Mutations in a nanobody designed against an Enterovirga acyl-CoA thioesterase

The target was an acyl-CoA thioesterase from an unclassified Enterovirga, possibly a single domain of the protein. The site lay across several beta strands and the adjoining loops and helices. The binder was a 115-residue nanobody, numbered here sequentially along its chain and not by an antibody scheme. All structures and binding outcomes below were computed, and none was measured.

Target sequence: MNGHVNNAVFAAMAESGRVNLFRTRLGDDERGETFWVIAKLTIEFKSELYYPGRVRTGTWIRHLGRSSLGLAQIIERDDGGVAATAEAVCVQMSRATRRPEPFSDARRRLANELLRSDPST

Starting nanobody sequence: EVQLVESGGGLVQAGESLRLSCAASGSTSYIIEMGWYRQPPGKQREGVAAIDSYGGTTYAESVKGRFAISKANAKNTVYLQMNSLRPEDTAVYYCKVLEDMKAYWGQGTQVTVSS

Computed backbone of the complex, before any changes:
């Protein structure tokens, strides 16, 4: 390969962005009572990446359900060009029941603060 | 779908200030980030500053402390206040808006800083 990044690496970059959002922005699950599953993932590859190059992965909440998040993601080159986009539906699951688990009030409040549904402009 | 109108560039002397602005119109419901990139003569385009819908800002290391990005949400307008300008800040400055998962770019405005 001429130094370009293969498609599997794009999926890993997107996953890292989602994991970071869950870990840092949606509150602590100290007891480990829930886990996330991906119900749907779509990735569109827009351009090749070449190393050594830096990338940014942006992740934001597009919609919020009782136990689910709709996420949108962008993978950007350091010149601002879009290398890939992703959409995911992630579901919070109970470890005890192995079924969808509604968000706690705390987690729901945090997710609502991150939600982009309409412009405030 | 998104139209960008940039303004504020020009020729200034080192140490002076400029303020760039970029107004977004059209399909603006899902603007998630607005920002500025620049292309110095003979170099690749590079990020300068960005502000996202969560209020987070980022800056290139070379401009921290001198440039400030801000936005007027009611007008879908982003501003770049450029203070203490240096000759190495000479570049074409481009507004970039991320609406949902699409990037839109302004036409660019020249900033020239003379010694």
């Amino acid at each position: 390969m001429n130094g370009h990044v293969n498609n599997a690496v794009f999926a890993a970059m997107a996953e890292s962005g989602r994991v970071n959002l869950f870990r840092t922005r949606l509150g602590d699950d100290e007891r480990g009572e829930t886990f996330w599953v991906i119900a749907k993932l779509t990735i569109e590859f827009k351009s090749e990446l070449y190393y050594p190059g830096r990338v940014r992965t942006g992740t934001w909440i597009r919609h919020l359900g009782r136990s689910s998040l709709g996420l949108a993601q962008i993978i950007e080159r350091d010149d601002g060009g879009v290398a890939a986009t992703a959409e995911a539906v992630c579901v919070q699951m109970s470890r005890a029941t192995r079924r969808p688990e509604p968000f706690s009030d705390a987690r729901r409040r945090l997710a609502n603060e991150l939600l982009r549904s309409d412009p405030s402009t | 779908e998104v139209q960008l109108v940039e303004s504020g560039g020009g020729l200034v002397q080192a140490g002076e200030s400029l303020r760039l602005s970029c107004a977004a119109s059209g399909s603006t419901s899902y603007i998630i980030e607005m920002g500025w990139y620049r292309q110095p003569p003979g170099k690749q385009r590079e990020g300068v500053a960005a502000i996202d819908s969560y209020g987070g800002t980022t800056y290139a290391e070379s401009v921290k402390g001198r440039f400030a990005i801000s936005k007027a949400n009611a007008k879908n307008t982003v501003y770049l206040q450029m203070n203490s300008l240096r000759p190495e800040d000479t570049a074409v400055y481009y507004c970039k808006v991320l609406e949902d998962m699409k990037a839109y770019w302004g036409q660019g405005t020249q900033v020239t800083v003379s010694s």

In the starting model, the binder's Ile32, Tyr54 and Met101 packed against the target's Trp60, and Leu98 against its Ile74. The binder's Glu33, Lys96 and Asp100 formed salt bridges with the target's Arg56, Glu76 and Arg62, respectively. Framework residues Tyr37, Arg45 and Trp105 met the target loop containing Asp79 and Gly80. This design was the initial lead, and each candidate was built on the current lead and compared with it.

The first candidate carried Y30L in CDR1 and K96T in CDR3. In silico, its affinity declined, and no reliable pose emerged. Tyr30 had made no stable contact, whereas Lys96 had both paired with the target's Glu76 and hydrogen-bonded to the backbone of its Gly80. Threonine is short and uncharged, so losing these links was the likelier cause.

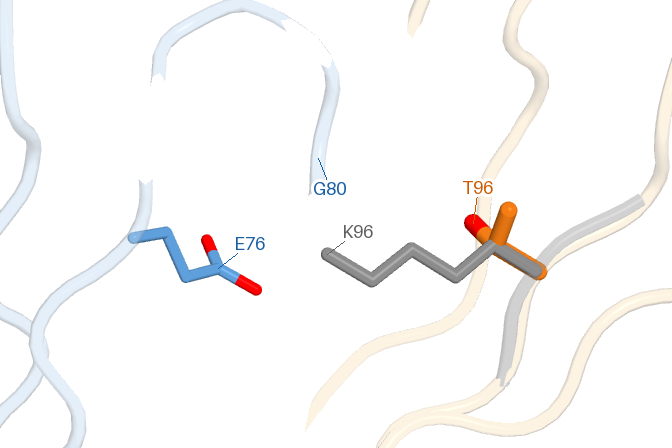
K96T overlaid on the lead's pose near target Glu76 and Gly80, with the old side chain gray, the new one orange and target residues blue. Throughout, dashed lines are the polar contacts of just the one model drawn; the text counts only contacts that most of the models share.

The Y30D candidate was predicted to bind no differently from the current lead. Asp30 only grazed the target's Ser117, and the binder's Lys96 now lay near the like-charged target Arg56. Position 30 appeared to contribute little in this pose, and Tyr30 was kept.

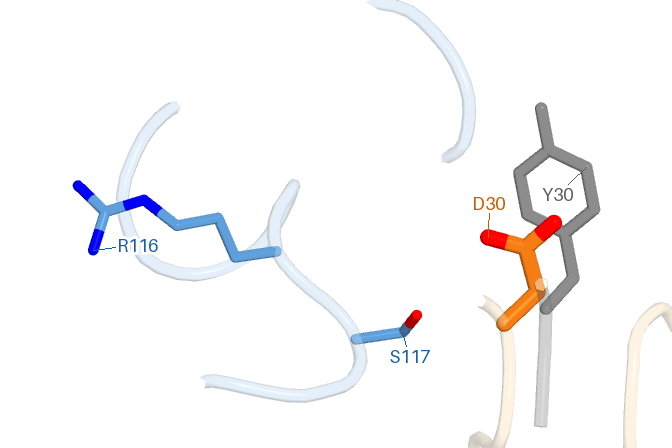
Y30D beside target Arg116 and Ser117.

After Y54F in CDR2 and K96H, the binder was expected to lose affinity. Its placement became uncertain. Tyr54 had packed on the target's Trp60 and Leu114 and hydrogen-bonded to the Ile61 backbone. Phenylalanine lacks the hydroxyl, while histidine is shorter than lysine and mostly neutral, so either mutation could have removed a polar anchor.

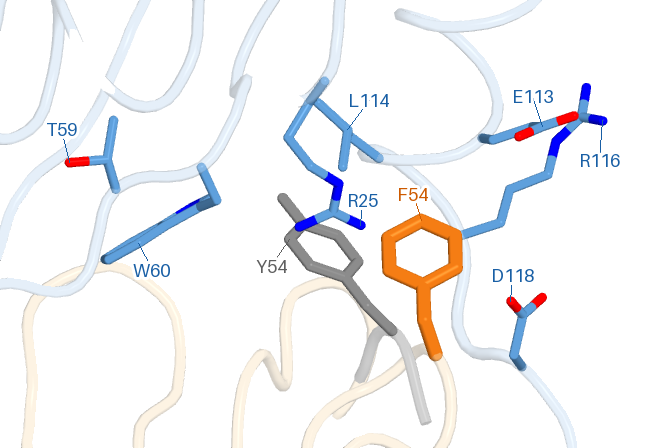
Y54F with target residues including Trp60 and Leu114.

With L98G and D100L in CDR3, modelled binding was weaker than for the current lead. No dependable pose was obtained. Glycine removed the side chain that had rested on the target's Ile74, and leucine could not form the salt bridge with its Arg62. The two effects could not be separated.

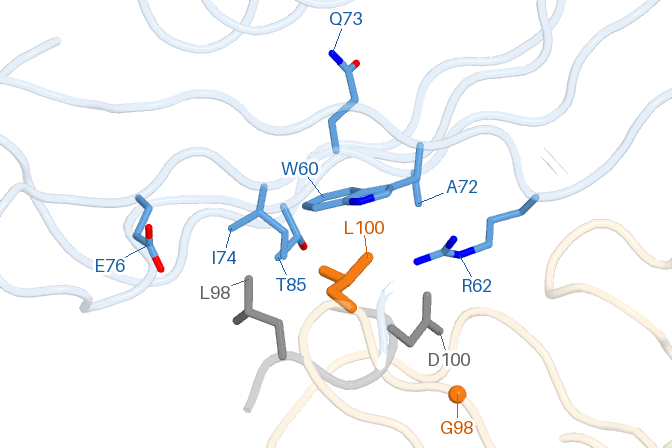
L98G and D100L with target residues including Arg62 and Ile74.

The candidate combining Y54F and M101S was predicted to bind the target worse. Its pose was also unresolved. Met101, in CDR3, had lain against the target's Trp60, Ala72, Thr85 and Glu87, a surface that a small polar serine would probably cover poorly. The Tyr54 hydroxyl was again missing and may have contributed.

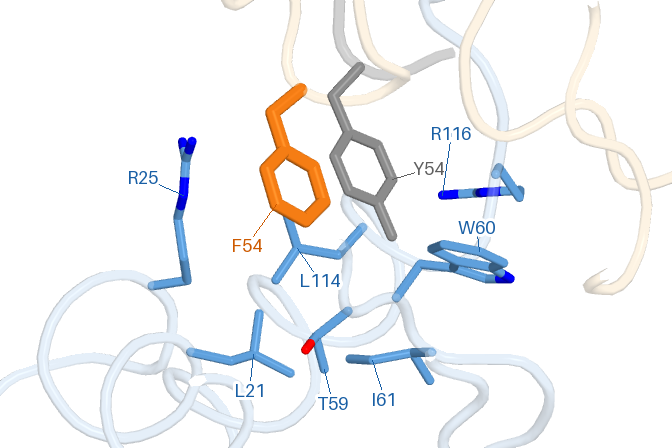
Y54F with target residues including Trp60, Ile61 and Leu114.

Computed affinity following S53D in CDR2 and D100Y turned out lower. The complex could not be modelled with confidence. Ser53 had lacked a stable partner, while tyrosine at position 100 gave up the charge that had complemented the target's Arg62, which plausibly accounted for the decline.

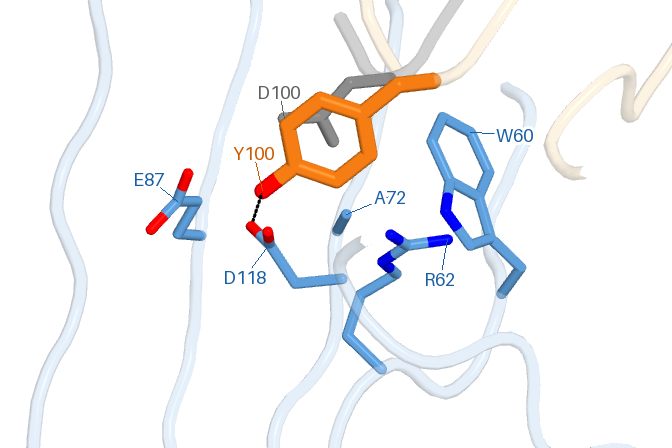
D100Y with target residues including Trp60, Arg62 and Glu87.

D100V was then tested alone, and in silico its affinity fell below that of the current lead. Again there was no reliable pose. This candidate isolated position 100 and supported the inference that the salt bridge to the target's Arg62 helped hold CDR3 in place.

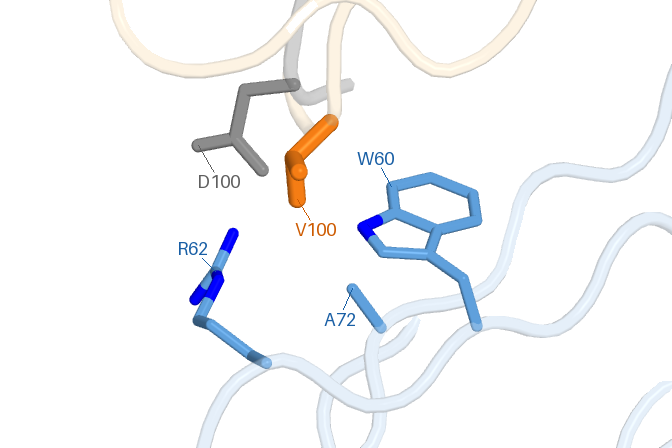
D100V overlaid on the lead's pose near target Trp60, Arg62 and Ala72.

The candidate with S53R and M101L was a stronger predicted binder than the current lead. Arg53 reached the target's Trp60, whose aromatic ring offers a good packing surface for a long, flat-ended side chain. Leu101 retained only the Thr85 contact of the methionine it replaced. The new packing may have outweighed that loss, although neither mutation was tested alone. Both were carried forward.

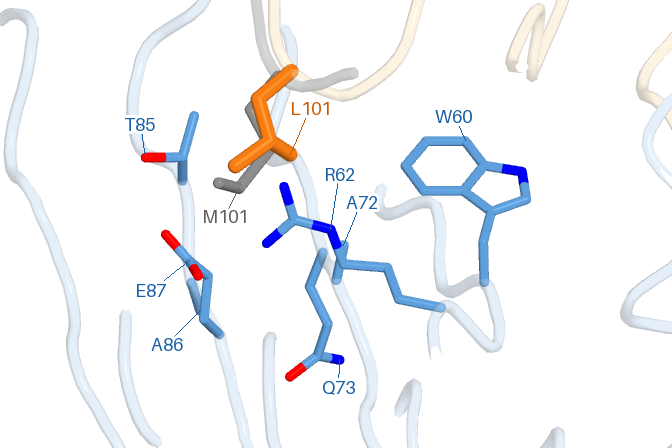
M101L with target residues including Trp60, Ala72 and Thr85.

After D52E and G56T, both in CDR2, the binder was expected to gain affinity. Neither original residue had held a stable contact. Glu52, one methylene longer than aspartate, formed a salt bridge with the target's Arg25 and a hydrogen bond with its Trp60, and Thr56 also hydrogen-bonded to Arg25. The binder's Arg53 added packing on target Ser117, and Leu101 on target Gln73. Engaging the helix that bears Arg25 probably helped, and this candidate became the current lead.

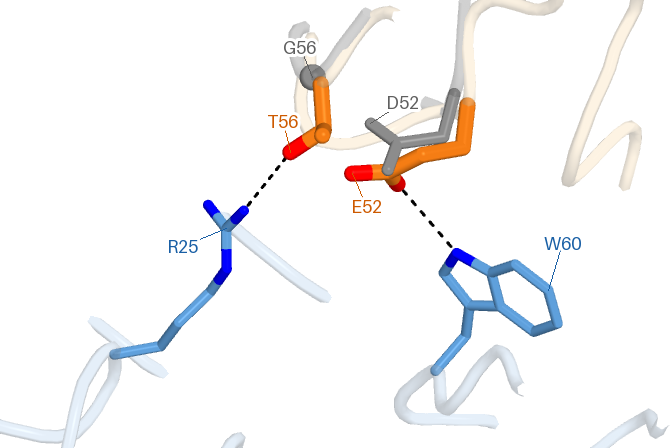
D52E and G56T beside target Arg25 and Trp60.

With K96A alone in place, modelled binding was far weaker than for the current lead. No credible pose remained. Alanine could neither pair with the target's Glu76 nor reach the Gly80 backbone. Together with the threonine and histidine candidates, this implied that position 96 needed a long, positively charged side chain.

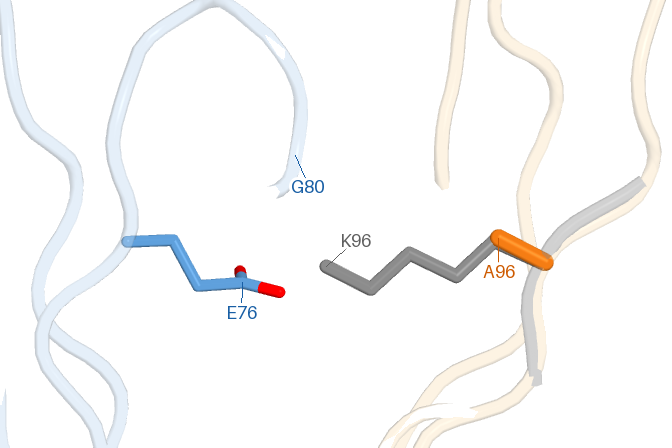
K96A overlaid on the lead's pose near target Glu76 and Gly80.

The candidate carrying E52A and D100E was predicted to bind much worse. It could not be placed with confidence. Alanine eliminated the polar links from position 52 to the target's Arg25 and Trp60. Glutamate preserved the charge at position 100, though its extra length might have fitted target Arg62 poorly. The pairing left open whether D100E would be tolerated alone.

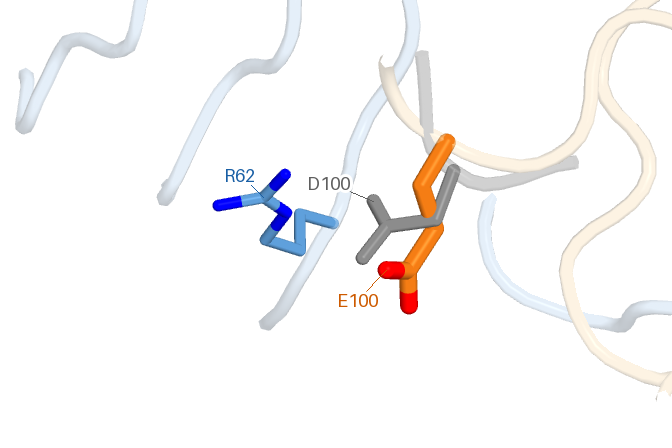
D100E overlaid on the lead's pose near target Arg62.

Computed affinity following I32G in CDR1 and K96N turned out far lower. The pose was again uncertain. Glycine removed the side chain packed on the target's Trp60, and neutral asparagine could not replace the salt bridge to Glu76. Given the K96A result, the loss of lysine may have been sufficient.

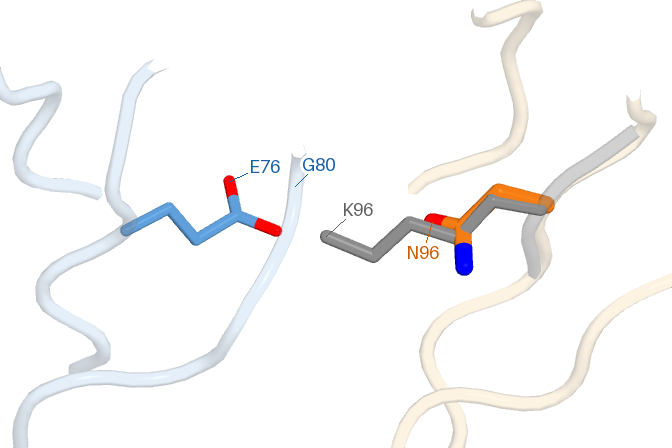
K96N overlaid on the lead's pose near target Glu76 and Gly80.

In silico, the affinity of the candidate with Y30L and T56W declined sharply. No trustworthy pose was found. In the current lead, Tyr30 hydrogen-bonded to the backbone of the target's Ile61, and Thr56 to its Arg25. Leucine has no hydrogen-bonding group in its side chain, and tryptophan may have been too bulky beside Arg25.

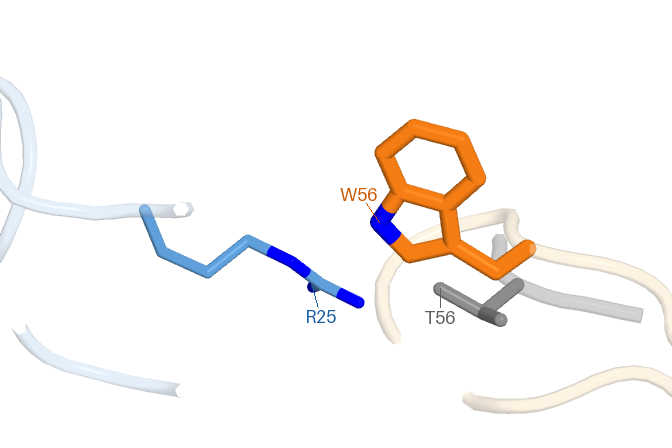
T56W beside target Arg25.

The candidate with Y30L and Y54K was a weaker predicted binder than the current lead. Leu30 made no stable contact. Lys54 gave up the tyrosine's packing on the target's Arg25, Trp60 and Leu114 and its bond to Ile61, and instead placed a positive charge near Arg25. The binder's Glu52 also lost its links to Arg25 and Trp60, and Gly47 its backbone bond to target Asp78, although Leu101 gained packing on target Glu87. Repulsion and the missing ring probably unsettled CDR2.

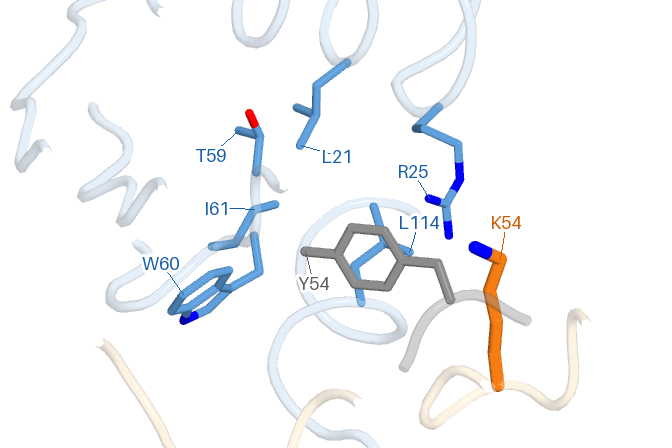
Y54K with target residues including Arg25, Trp60 and Leu114.

After I32M, the binder was expected to show a gain in affinity. Like isoleucine, Met32 packed on the target's Trp60, while the binder's Arg53 exchanged its packing on target Ser117 for a salt bridge with Asp118. The flexible, unbranched methionine may have fitted the ring better and allowed that shift. I32M was carried forward.

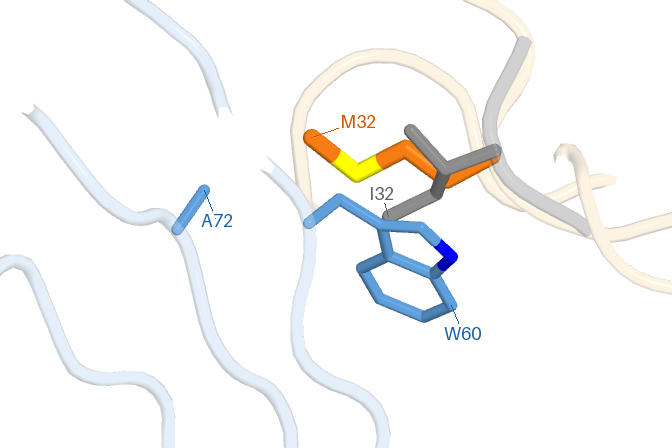
I32M beside target Trp60 and Ala72.

With T56I and L101W in place, modelled binding was far weaker than for the current lead. Ile56 could not hydrogen-bond to the target's Arg25 and scarcely contacted it. Trp101 spread across the target's Arg62, Ala72, Thr85 and Glu87 and hydrogen-bonded to the backbone at Gln73 and Ala86, but the binder's Leu98 lost its contact with target Trp60. The lost threonine bond or crowding in CDR3 may have been responsible, though the contacts did not fully explain so large a drop.

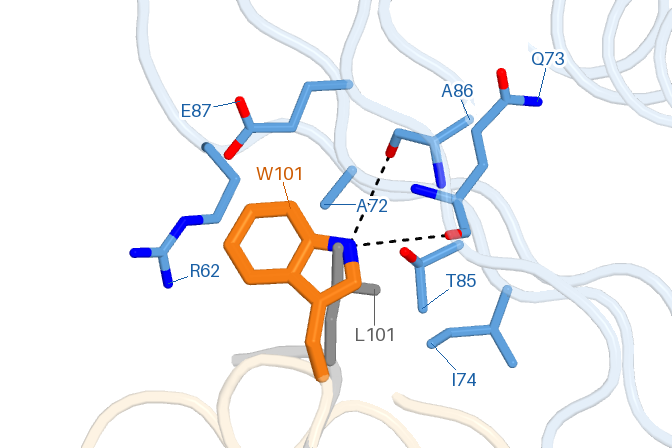
L101W with target residues including Arg62, Gln73, Thr85 and Ala86.

The candidate with Y30N and L101M was predicted to bind the target about as well as the current lead. Asn30 lost the bond to the target's Ile61. Met101 kept contact with target Ala72 and Gln73 and traded Thr85 for Trp60, and the binder's Tyr54 gained a backbone hydrogen bond with target Arg25. These changes were probably minor or offsetting, and neither mutation was kept.

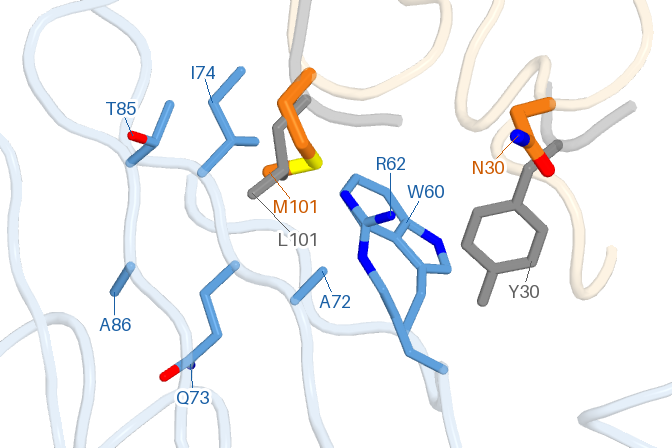
L101M and Y30N with target residues including Trp60, Ala72, Gln73 and Thr85.

The best design overall carried I32M, D52E, S53R, G56T and M101L. It was predicted to bind far better than the starting nanobody, and its interface was modelled with confidence.

Final nanobody sequence: EVQLVESGGGLVQAGESLRLSCAASGSTSYIMEMGWYRQPPGKQREGVAAIERYGTTTYAESVKGRFAISKANAKNTVYLQMNSLRPEDTAVYYCKVLEDLKAYWGQGTQVTVSS

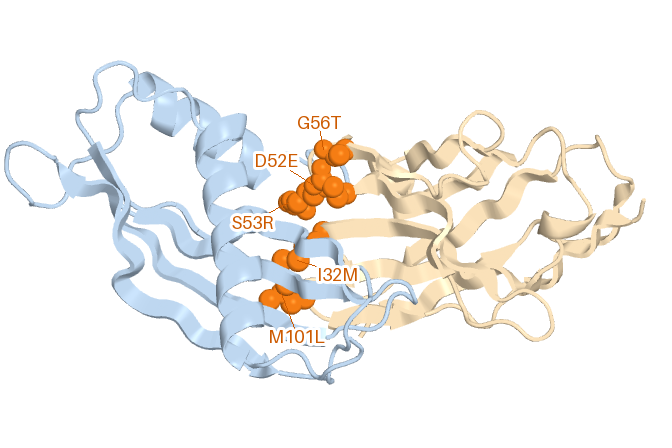
The final complex, with the target pale blue, the binder pale orange and side chains that differ from the start shown as orange spheres.

Overall, the predictions favored a binder that surrounded the target's Trp60 with packing side chains, here Met32, Glu52, Arg53, Tyr54 and Leu98. Polar anchors flanked this cluster. The best supported were the binder's Lys96, paired with target Glu76 and Gly80, and Asp100, paired with target Arg62, since replacing either alone lowered predicted affinity. Framework contacts held the target loop from Asp78 to Gly80.

The evidence in CDR2 came from paired mutations and was less certain. It favored glutamate at position 52 to hydrogen-bond with target Trp60, arginine at 53 to reach Asp118, tyrosine at 54 to pack and bond to Ile61, and a small hydrogen-bonding residue at 56 facing Arg25. Position 101 appeared to suit a medium-sized hydrophobic residue such as leucine or methionine, and position 30 tolerated some polar replacements. The predictions argued against removing the charge at 96 or 100, placing a positive charge at 54 beside the target's Arg25, or introducing bulky or purely hydrophobic residues at 56.